Side-chain changes in a minibinder for a Knr4/Smi1-like protein

The target is a Knr4/Smi1-like domain-containing protein from Pseudomonas.

Target sequence: MIAGVSFNSYFGQGDFADIDAFEKMAGIVFPKKYKEILIGFNGAFILNKPVFKFYNRLLGEDVMSSAGMFLPFGEIEGTFETMEMKYRYPPEGFVQDLIIFSVLGNGDALCFDYRESRFPDDPGVVMWHHEAAPNSDSELSFVASSFLEFLEKLFERLS

Starting binder sequence: MDKEELLERVKKIGEQIPPDKFSRFYYGRLVLYMKALENAKTEEEIAVVGEQLKAFEEFVKKKLQ

This is the structural model for those sequences.
Amino acid sequence: MIAGVSFNSYFGQGDFADIDAFEKMAGIVFPKKYKEILIGFNGAFILNKPVFKFYNRLLGEDVMSSAGMFLPFGEIEGTFETMEMKYRYPPEGFVQDLIIFSVLGNGDALCFDYRESRFPDDPGVVMWHHEAAPNSDSELSFVASSFLEFLEKLFERLS
Amino acid sequence: MDKEELLERVKKIGEQIPPDKFSRFYYGRLVLYMKALENAKTEEEIAVVGEQLKAFEEFVKKKLQ
């Protein structure tokens, strides 16, 4: 449990070698807490606090969203929804220096923002809106200033 | 919904997509949900997949209008 957030693994434990190979391929360093989660829970799902709020620039309003599965590293039989495949074959019109780490059910993506990261291993978190025009002012929405802050803003869905 | 109902819903979403629009993205997402449901052990884990699947179904319907 990190920042009071519980995870489960649908694909078992991750392999540090896969994460390390991705970092070398992409020329980035992931947040330490993110790597710890994916090593413990490859394809991690959030169990207890799945909801977060952010200002959605495409819609022009504050929204609530549920975090999707954190994409697994490595080869998963029958699926192309992995960190490696999203990096090598990004969505059409995707933004340079963002790394997708979760794709929501609606097709939007949570990304680590390495474009202007203040600390190379502590990027902010943004939402990429797949329906926005490429390079428009509204294609990205701020979610959190770091991965730990993203986890800290998660909360339970109220019944 | 229980696991079997959600697995059947994954199949029905796939059937809604015309063959000429059935891209690698849709295939990959459907396989992902299928595997997640097969591996889910608790009602909470099943519900998490169910929420994401409902959002995906809405997305598919919107894209195919």
């Amino acid at each position: 449990m990190i920042a009071g957030v519980s995870f489960n693994s649908y694909f078992g434990q991750g392999d540090f070698a896969d994460i390390d190979a991705f970092e070398k391929m992409a020329g980035i360093v992931f947040p330490k807490k993110y790597k710890e989660i994916l090593i413990g829970f490859n394809g991690a799902f959030i169990l207890n606090k799945p909801v977060f709020k952010f200002y959605n620039r495409l819609l022009g309003e504050d929204v609530m969203s549920s975090a999707g599965m954190f994409l697994p590293f490595g080869e998963i039989e029958g699926t192309f929804e992995t960190m490696e495949m999203k990096y090598r074959y990004p969505p059409e019109g995707f933004v340079q220096d963002l790394i997708i780490f979760s794709v929501l059910g609606n097709g939007d993506a949570l990304c680590f923002d390495y474009r202007e990261s203040r600390f190379p291993d502590d990027p902010g978190v943004v939402m990429w809106h797949h329906e926005a025009a490429p390079n428009s002012d509204s294609e990205l929405s701020f979610v959190a200033s770091s991965f730990l802050e993203f986890l800290e803003k998660l909360f339970e869905r109220l019944s | 919904m229980d696991k079997e109902e959600l697995l059947e819903r994954v199949k029905k979403i796939g059937e809604q997509i015309p063959p000429d629009k059935f891209s690698r993205f849709y295939y990959g997402r459907l396989v992902l949900y299928m595997k997640a449901l097969e591996n889910a052990k608790t009602e909470e884990e099943i519900a998490v997949v169910g929420e994401q699947l409902k959002a995906f179904e809405e997305f598919v319907k919107k894209k195919l209008q």

All structures and binding effects described here are computed predictions, and none is an experimental measurement.

The first candidate carries E51W, replacing an acid in the binder's third helix with a large aromatic group. The starting design has no reliable placement on the target, so the partners of Glu51 are unknown. Computed binding goes down. The variant cannot be placed either, leaving no contacts to explain the loss.

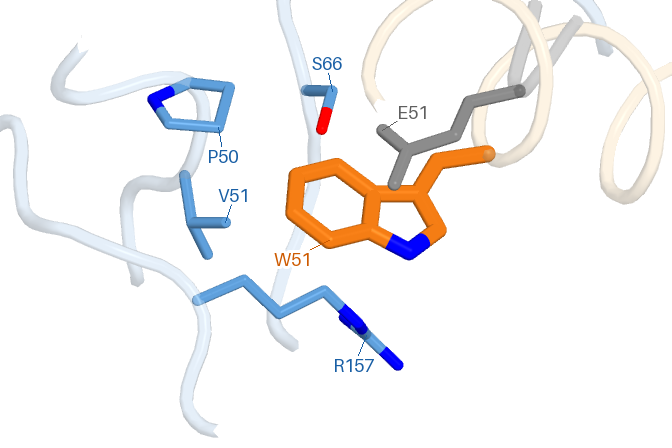
E51W near target Pro50, Val51, Ser66 and Arg157, with the old side chain gray, the new one orange and target residues blue. The close-ups each come from a single predicted structure, whose polar contacts are dashed; the discussion ignores those that don't recur across predictions.

The next candidate combines L32E and K35L in the second helix with F59V in the third, again at positions without assignable contacts. It scores below the starting design and finds no definite binding mode. Trading leucine for an acid and shrinking phenylalanine may remove useful nonpolar surface, but the three effects cannot be separated.

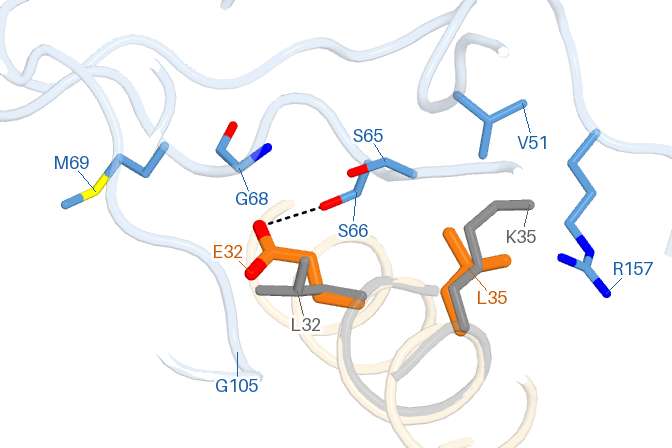
L32E and K35L near target Ser66, Gly68, Met69 and Gly105, with the old binder laid onto the new pose.

R29H, E51M and K62I replace three charged residues of the second and third helices, whose partners are likewise undefined. Together they are predicted to diminish binding. The complex remains too uncertain to supply a reason.

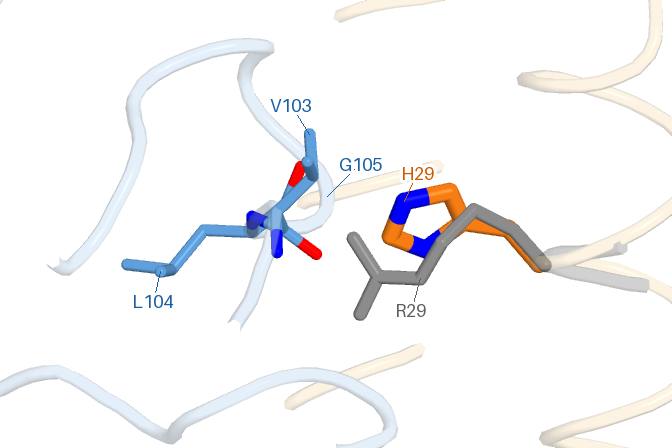
R29H near target Val103, Leu104 and Gly105, with the old binder superimposed on the new pose.

Another candidate built on the unplaced starting design joins Y27E and R29K in the second helix with A55Q in the third. Computed binding is about level, and the starting design stays. The added polar groups bring no settled interface.

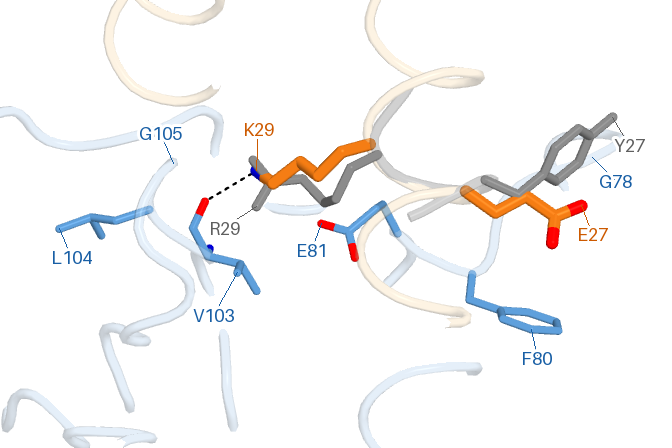
R29K and Y27E near target Phe80, Glu81, Val103 and Leu104.

Q16M and A55M put methionines in the first and third helices, where the old residues have no defined partners. The pair is predicted to boost binding and becomes the best design so far. The binder now takes a definite position, with its Met55 against target Ser66, a strand residue, while its Met16 makes no consistent contact. The longer reach of Met55 is a plausible cause, although neither change is tested alone.

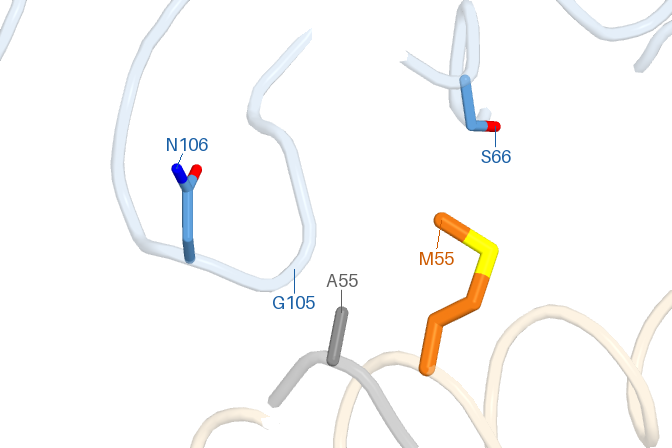
A55M beside target Ser66, Gly105 and Asn106.

V31I adds one carbon to a second-helix valine that rests on target loop residues Gly78 and Thr79. The candidate scores about the same as the best design so far and is not kept. Ile31 touches only Gly78, so the extra carbon apparently finds nothing useful to cover.

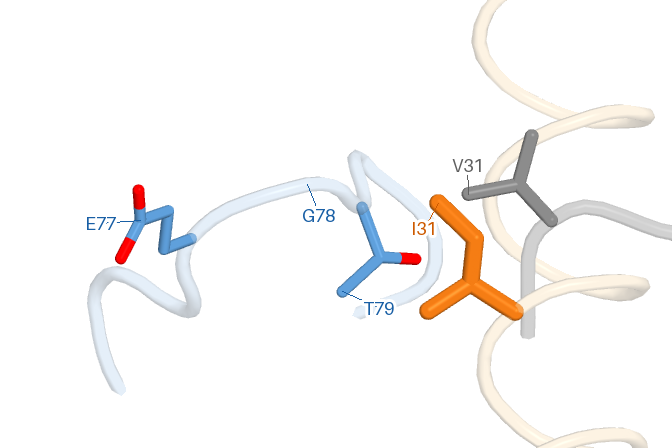
V31I beside target Glu77, Gly78 and Thr79.

In the third helix, Q52R replaces a glutamine that hydrogen-bonds to target Ser66. Computed binding goes down sharply, and the binder loses its defined position. Arginine's length or positive charge may be unsuitable so close to the target strand.

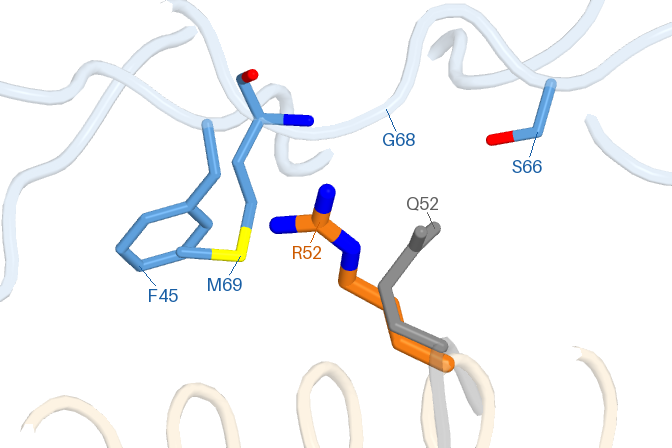
Q52R laid onto the earlier design's pose, near target Phe45, Ser66, Gly68 and Met69.

G28R gives a long side chain to a second-helix glycine whose backbone hydrogen-bonds to target Thr79. The change is predicted to destabilize the complex, and no dependable arrangement remains. Glycine probably permits a close approach to the target loop that arginine obstructs.

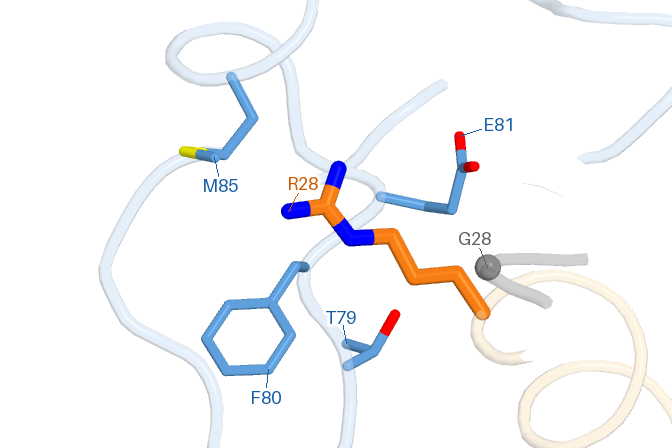
G28R near target Thr79, Phe80, Glu81 and Met85.

V31F puts an aromatic ring in place of the valine lying on target Gly78 and Thr79. This candidate scores above the best design so far and replaces it. Phe31 keeps both contacts and reaches target Glu77, suggesting that the ring covers more of the loop. Distant contacts also shift, with binder Glu45 meeting target Leu47, so the gain need not be wholly local.

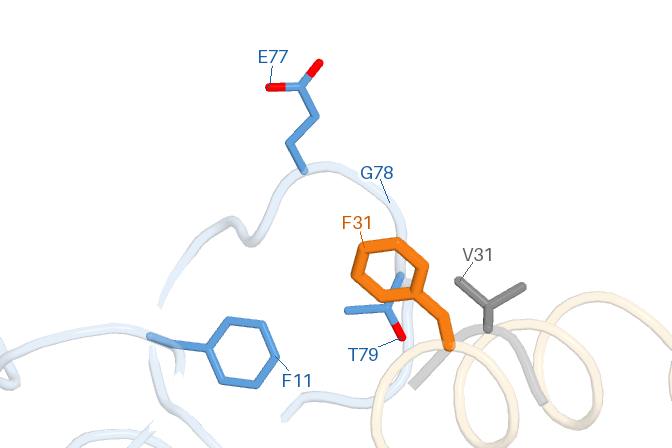
V31F with target Phe11, Glu77, Gly78 and Thr79.

Q52E exchanges an amide for an acid of similar size. At this stage binder Gln52 hydrogen-bonds to target Ser66 and to the backbone of Ser66, Ala67 and Gly105, and lies against Gly68. The change is predicted to boost binding greatly and is kept. Glu52 retains the bonds to the Ser66 side chain and Gly105 backbone, drops the other two, and touches target Met69 as well as Gly68. A carboxylate is a strong hydrogen-bond acceptor, so bond quality may matter more than number here. A preference for a compact acceptor would also fit the result with arginine.

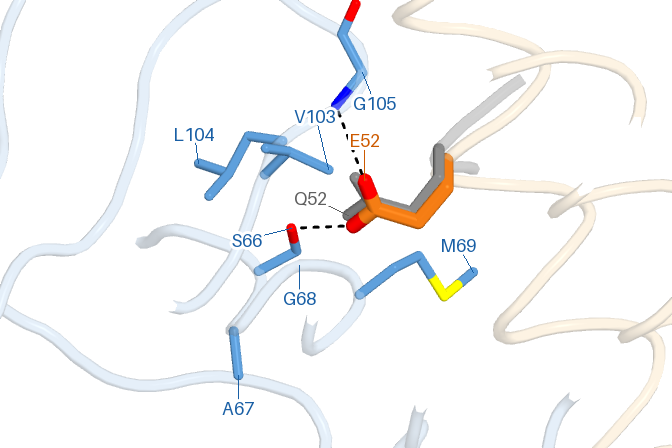
Q52E among target Ser66, Ala67, Gly68, Met69 and Gly105.

G28P, F31W and F56K come together. Binder Gly28 bonds through its backbone to target Thr79, and binder Phe31 touches target Phe11, Gly78 and Thr79. In the third helix, Phe56 rests on target Gly105 and shares a backbone hydrogen bond with it. The candidate scores far below the best design so far and can no longer be placed reliably. Proline lacks a backbone NH, tryptophan adds bulk, and lysine replaces a ring with a charge; any of these could be responsible.

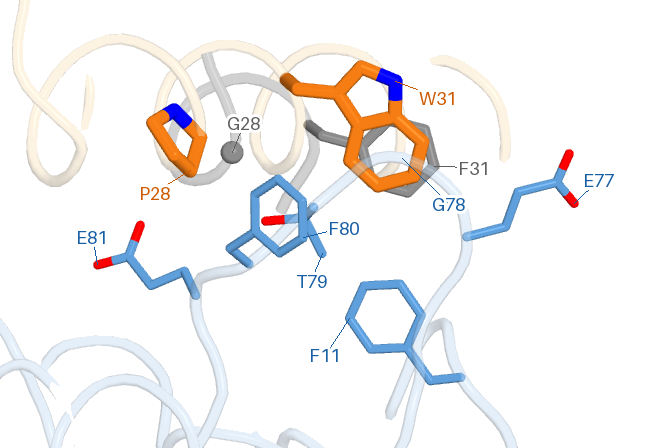
F31W and G28P near target Phe11, Gly78, Thr79 and Phe80.

F56V alone shrinks the binder side chain that covers target Gly105. It is predicted to destabilize the complex severely. Val56 still touches Gly105, but the binder's second helix loses the Gly28 bond to target Thr79 and contacts with target Phe80 and Phe11. The ring may therefore help position the binder as a whole.

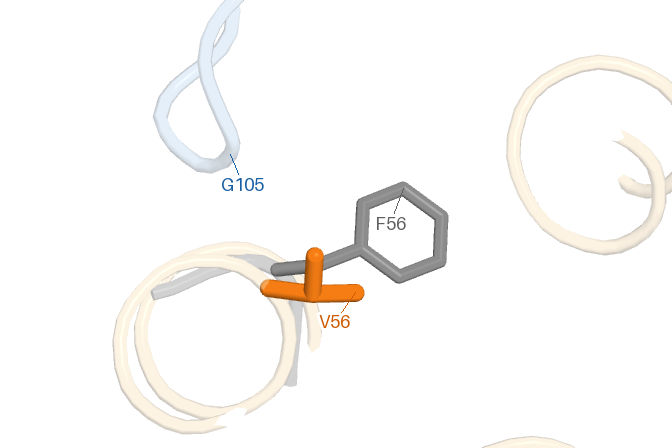
F56V beside target Gly105.

R24K conserves the positive charge of a second-helix residue that leans on target Phe80. Computed binding hardly moves, and arginine stays. Lys24 makes the same contact, suggesting that either long side chain can serve.

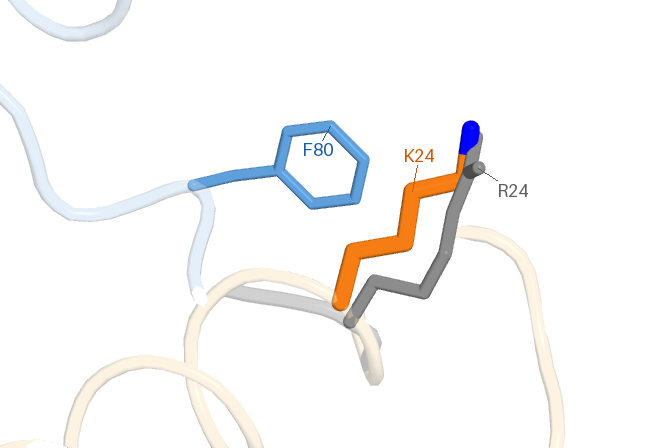
R24K beside target Phe80.

I17M alters a binder loop, while E44I and V48P alter the early part of the third helix. Of the old residues, only Val48 has a steady partner, target Pro50. The combination is predicted to stabilize the complex, and all three changes are carried forward. Met17 has no lasting contact, Ile44 just grazes target Leu47, and Pro48 brushes target Phe45, Ile46 and Leu47. Farther away, binder Phe25 gains contacts with target Met85, Lys86 and Tyr89. The benefit may come from reseating the binder, but no single change can be credited.

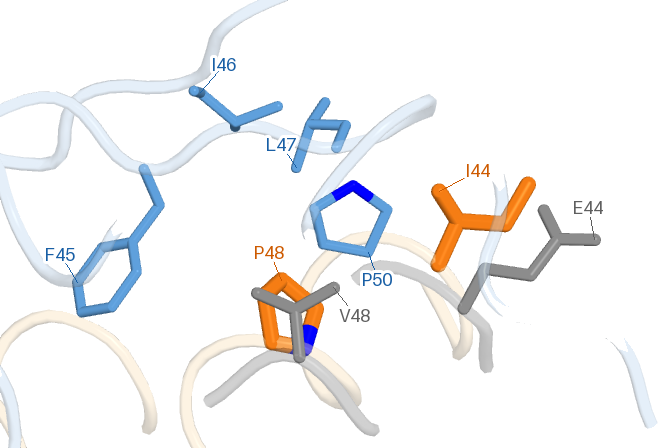
V48P and E44I near target Phe45, Ile46, Leu47 and Pro50.

F31I removes the binder ring that now lies on target Gly78 and Thr79. The candidate scores roughly level with the best design so far, which keeps Phe31. Ile31 touches only Thr79, while binder Lys35 picks up target Ile76 and the backbone of Glu77. These contacts may compensate, and the ring's earlier advantage seems to depend on its surroundings.

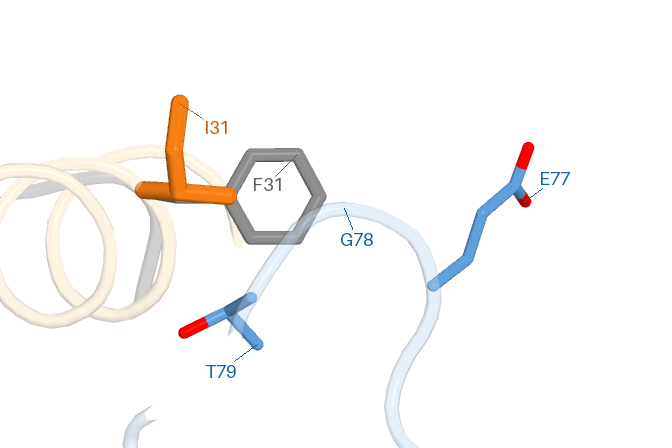
F31I beside target Glu77, Gly78 and Thr79.

E45Q and F59M change opposite ends of the third helix. Binder Glu45 hydrogen-bonds to target Asn8 and, through its backbone, to Tyr10, while binder Phe59 sits against target Asn106, Gly107 and His130. Computed binding goes down steeply. Gln45 trades the Asn8 bond for one to the backbone of target Ser9, Met59 reaches only Asn106, and binder Phe25 loses target Phe80, Met85 and Lys86. Either the missing charge or the missing ring could underlie this shift.

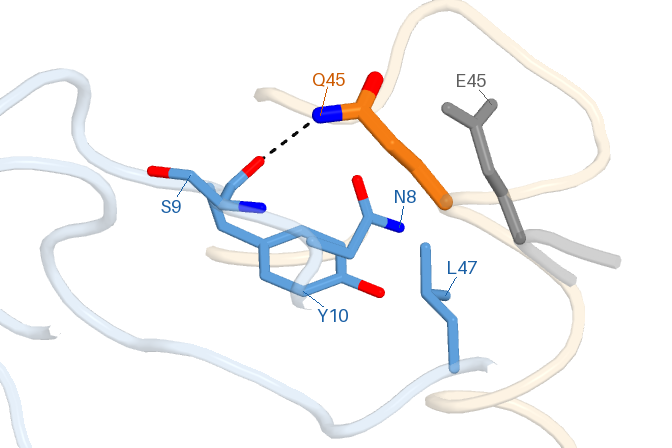
E45Q near target Asn8, Ser9, Tyr10 and Leu47.

F56L substitutes a fairly large aliphatic side chain for the binder ring on target Gly105. It is predicted to diminish binding greatly. Leu56 preserves the local contact, yet binder Phe25 parts from target Met85, Lys86 and Tyr89. As with valine, the losses appear at a distance, suggesting that the ring's size and flat shape matter beyond its hydrophobicity.

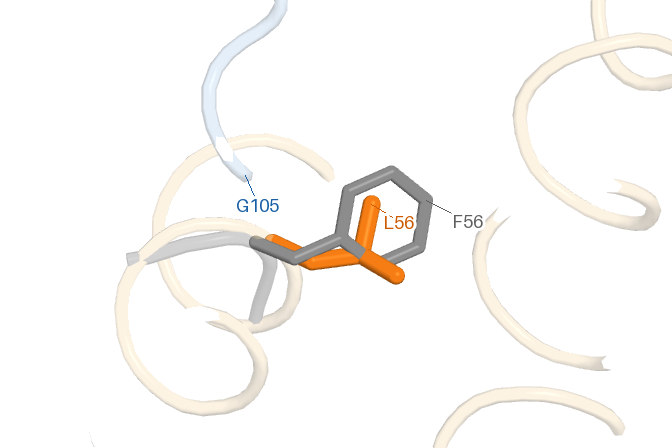
F56L beside target Gly105.

F59V, now on its own, shortens the binder residue spanning target Asn106, Gly107 and His130. The candidate scores below the best design so far. Val59, like methionine before it, touches only Asn106, so the ring is probably needed to cover the whole patch.

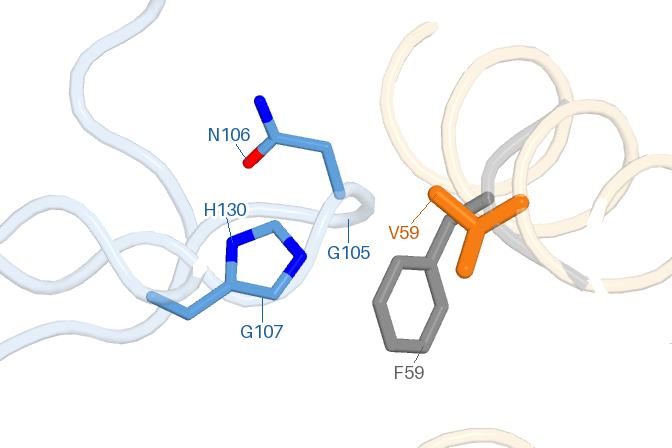
F59V near target Gly105, Asn106, Gly107 and His130.

The best design overall carries Q16M, I17M, V31F, E44I, V48P, Q52E and A55M. It scores far above the starting design, and its interface is predicted with confidence.

Final binder sequence: MDKEELLERVKKIGEMMPPDKFSRFYYGRLFLYMKALENAKTEIEIAPVGEELKMFEEFVKKKLQ

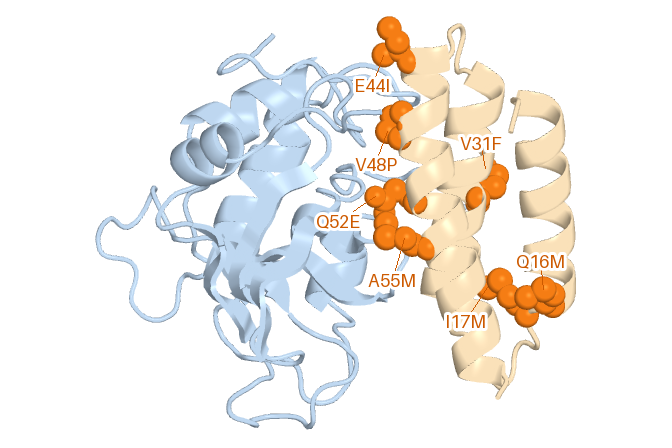
The whole final complex, with the target pale blue, the binder pale orange and side chains that differ from the start as orange spheres.

The predictions favor a binder that meets this target with its second and third helices. On the third, they favor glutamate at position 52 to bond with target Ser66 and Gly105, and phenylalanines at 56 and 59 to cover target Gly105 through Gly107 and His130. Binder Met55 and Glu45 also contact the target, though neither is tested alone. On the second helix, they favor glycine at 28 beside target Thr79, and a seating that lets binder Phe25 reach target Met85, Lys86 and Tyr89. Binder position 24 accepts arginine or lysine, and position 31 accepts phenylalanine or isoleucine in the final setting. The predictions argue against arginine at binder positions 28 and 52, and against smaller aliphatic side chains in place of the rings at 56 and 59.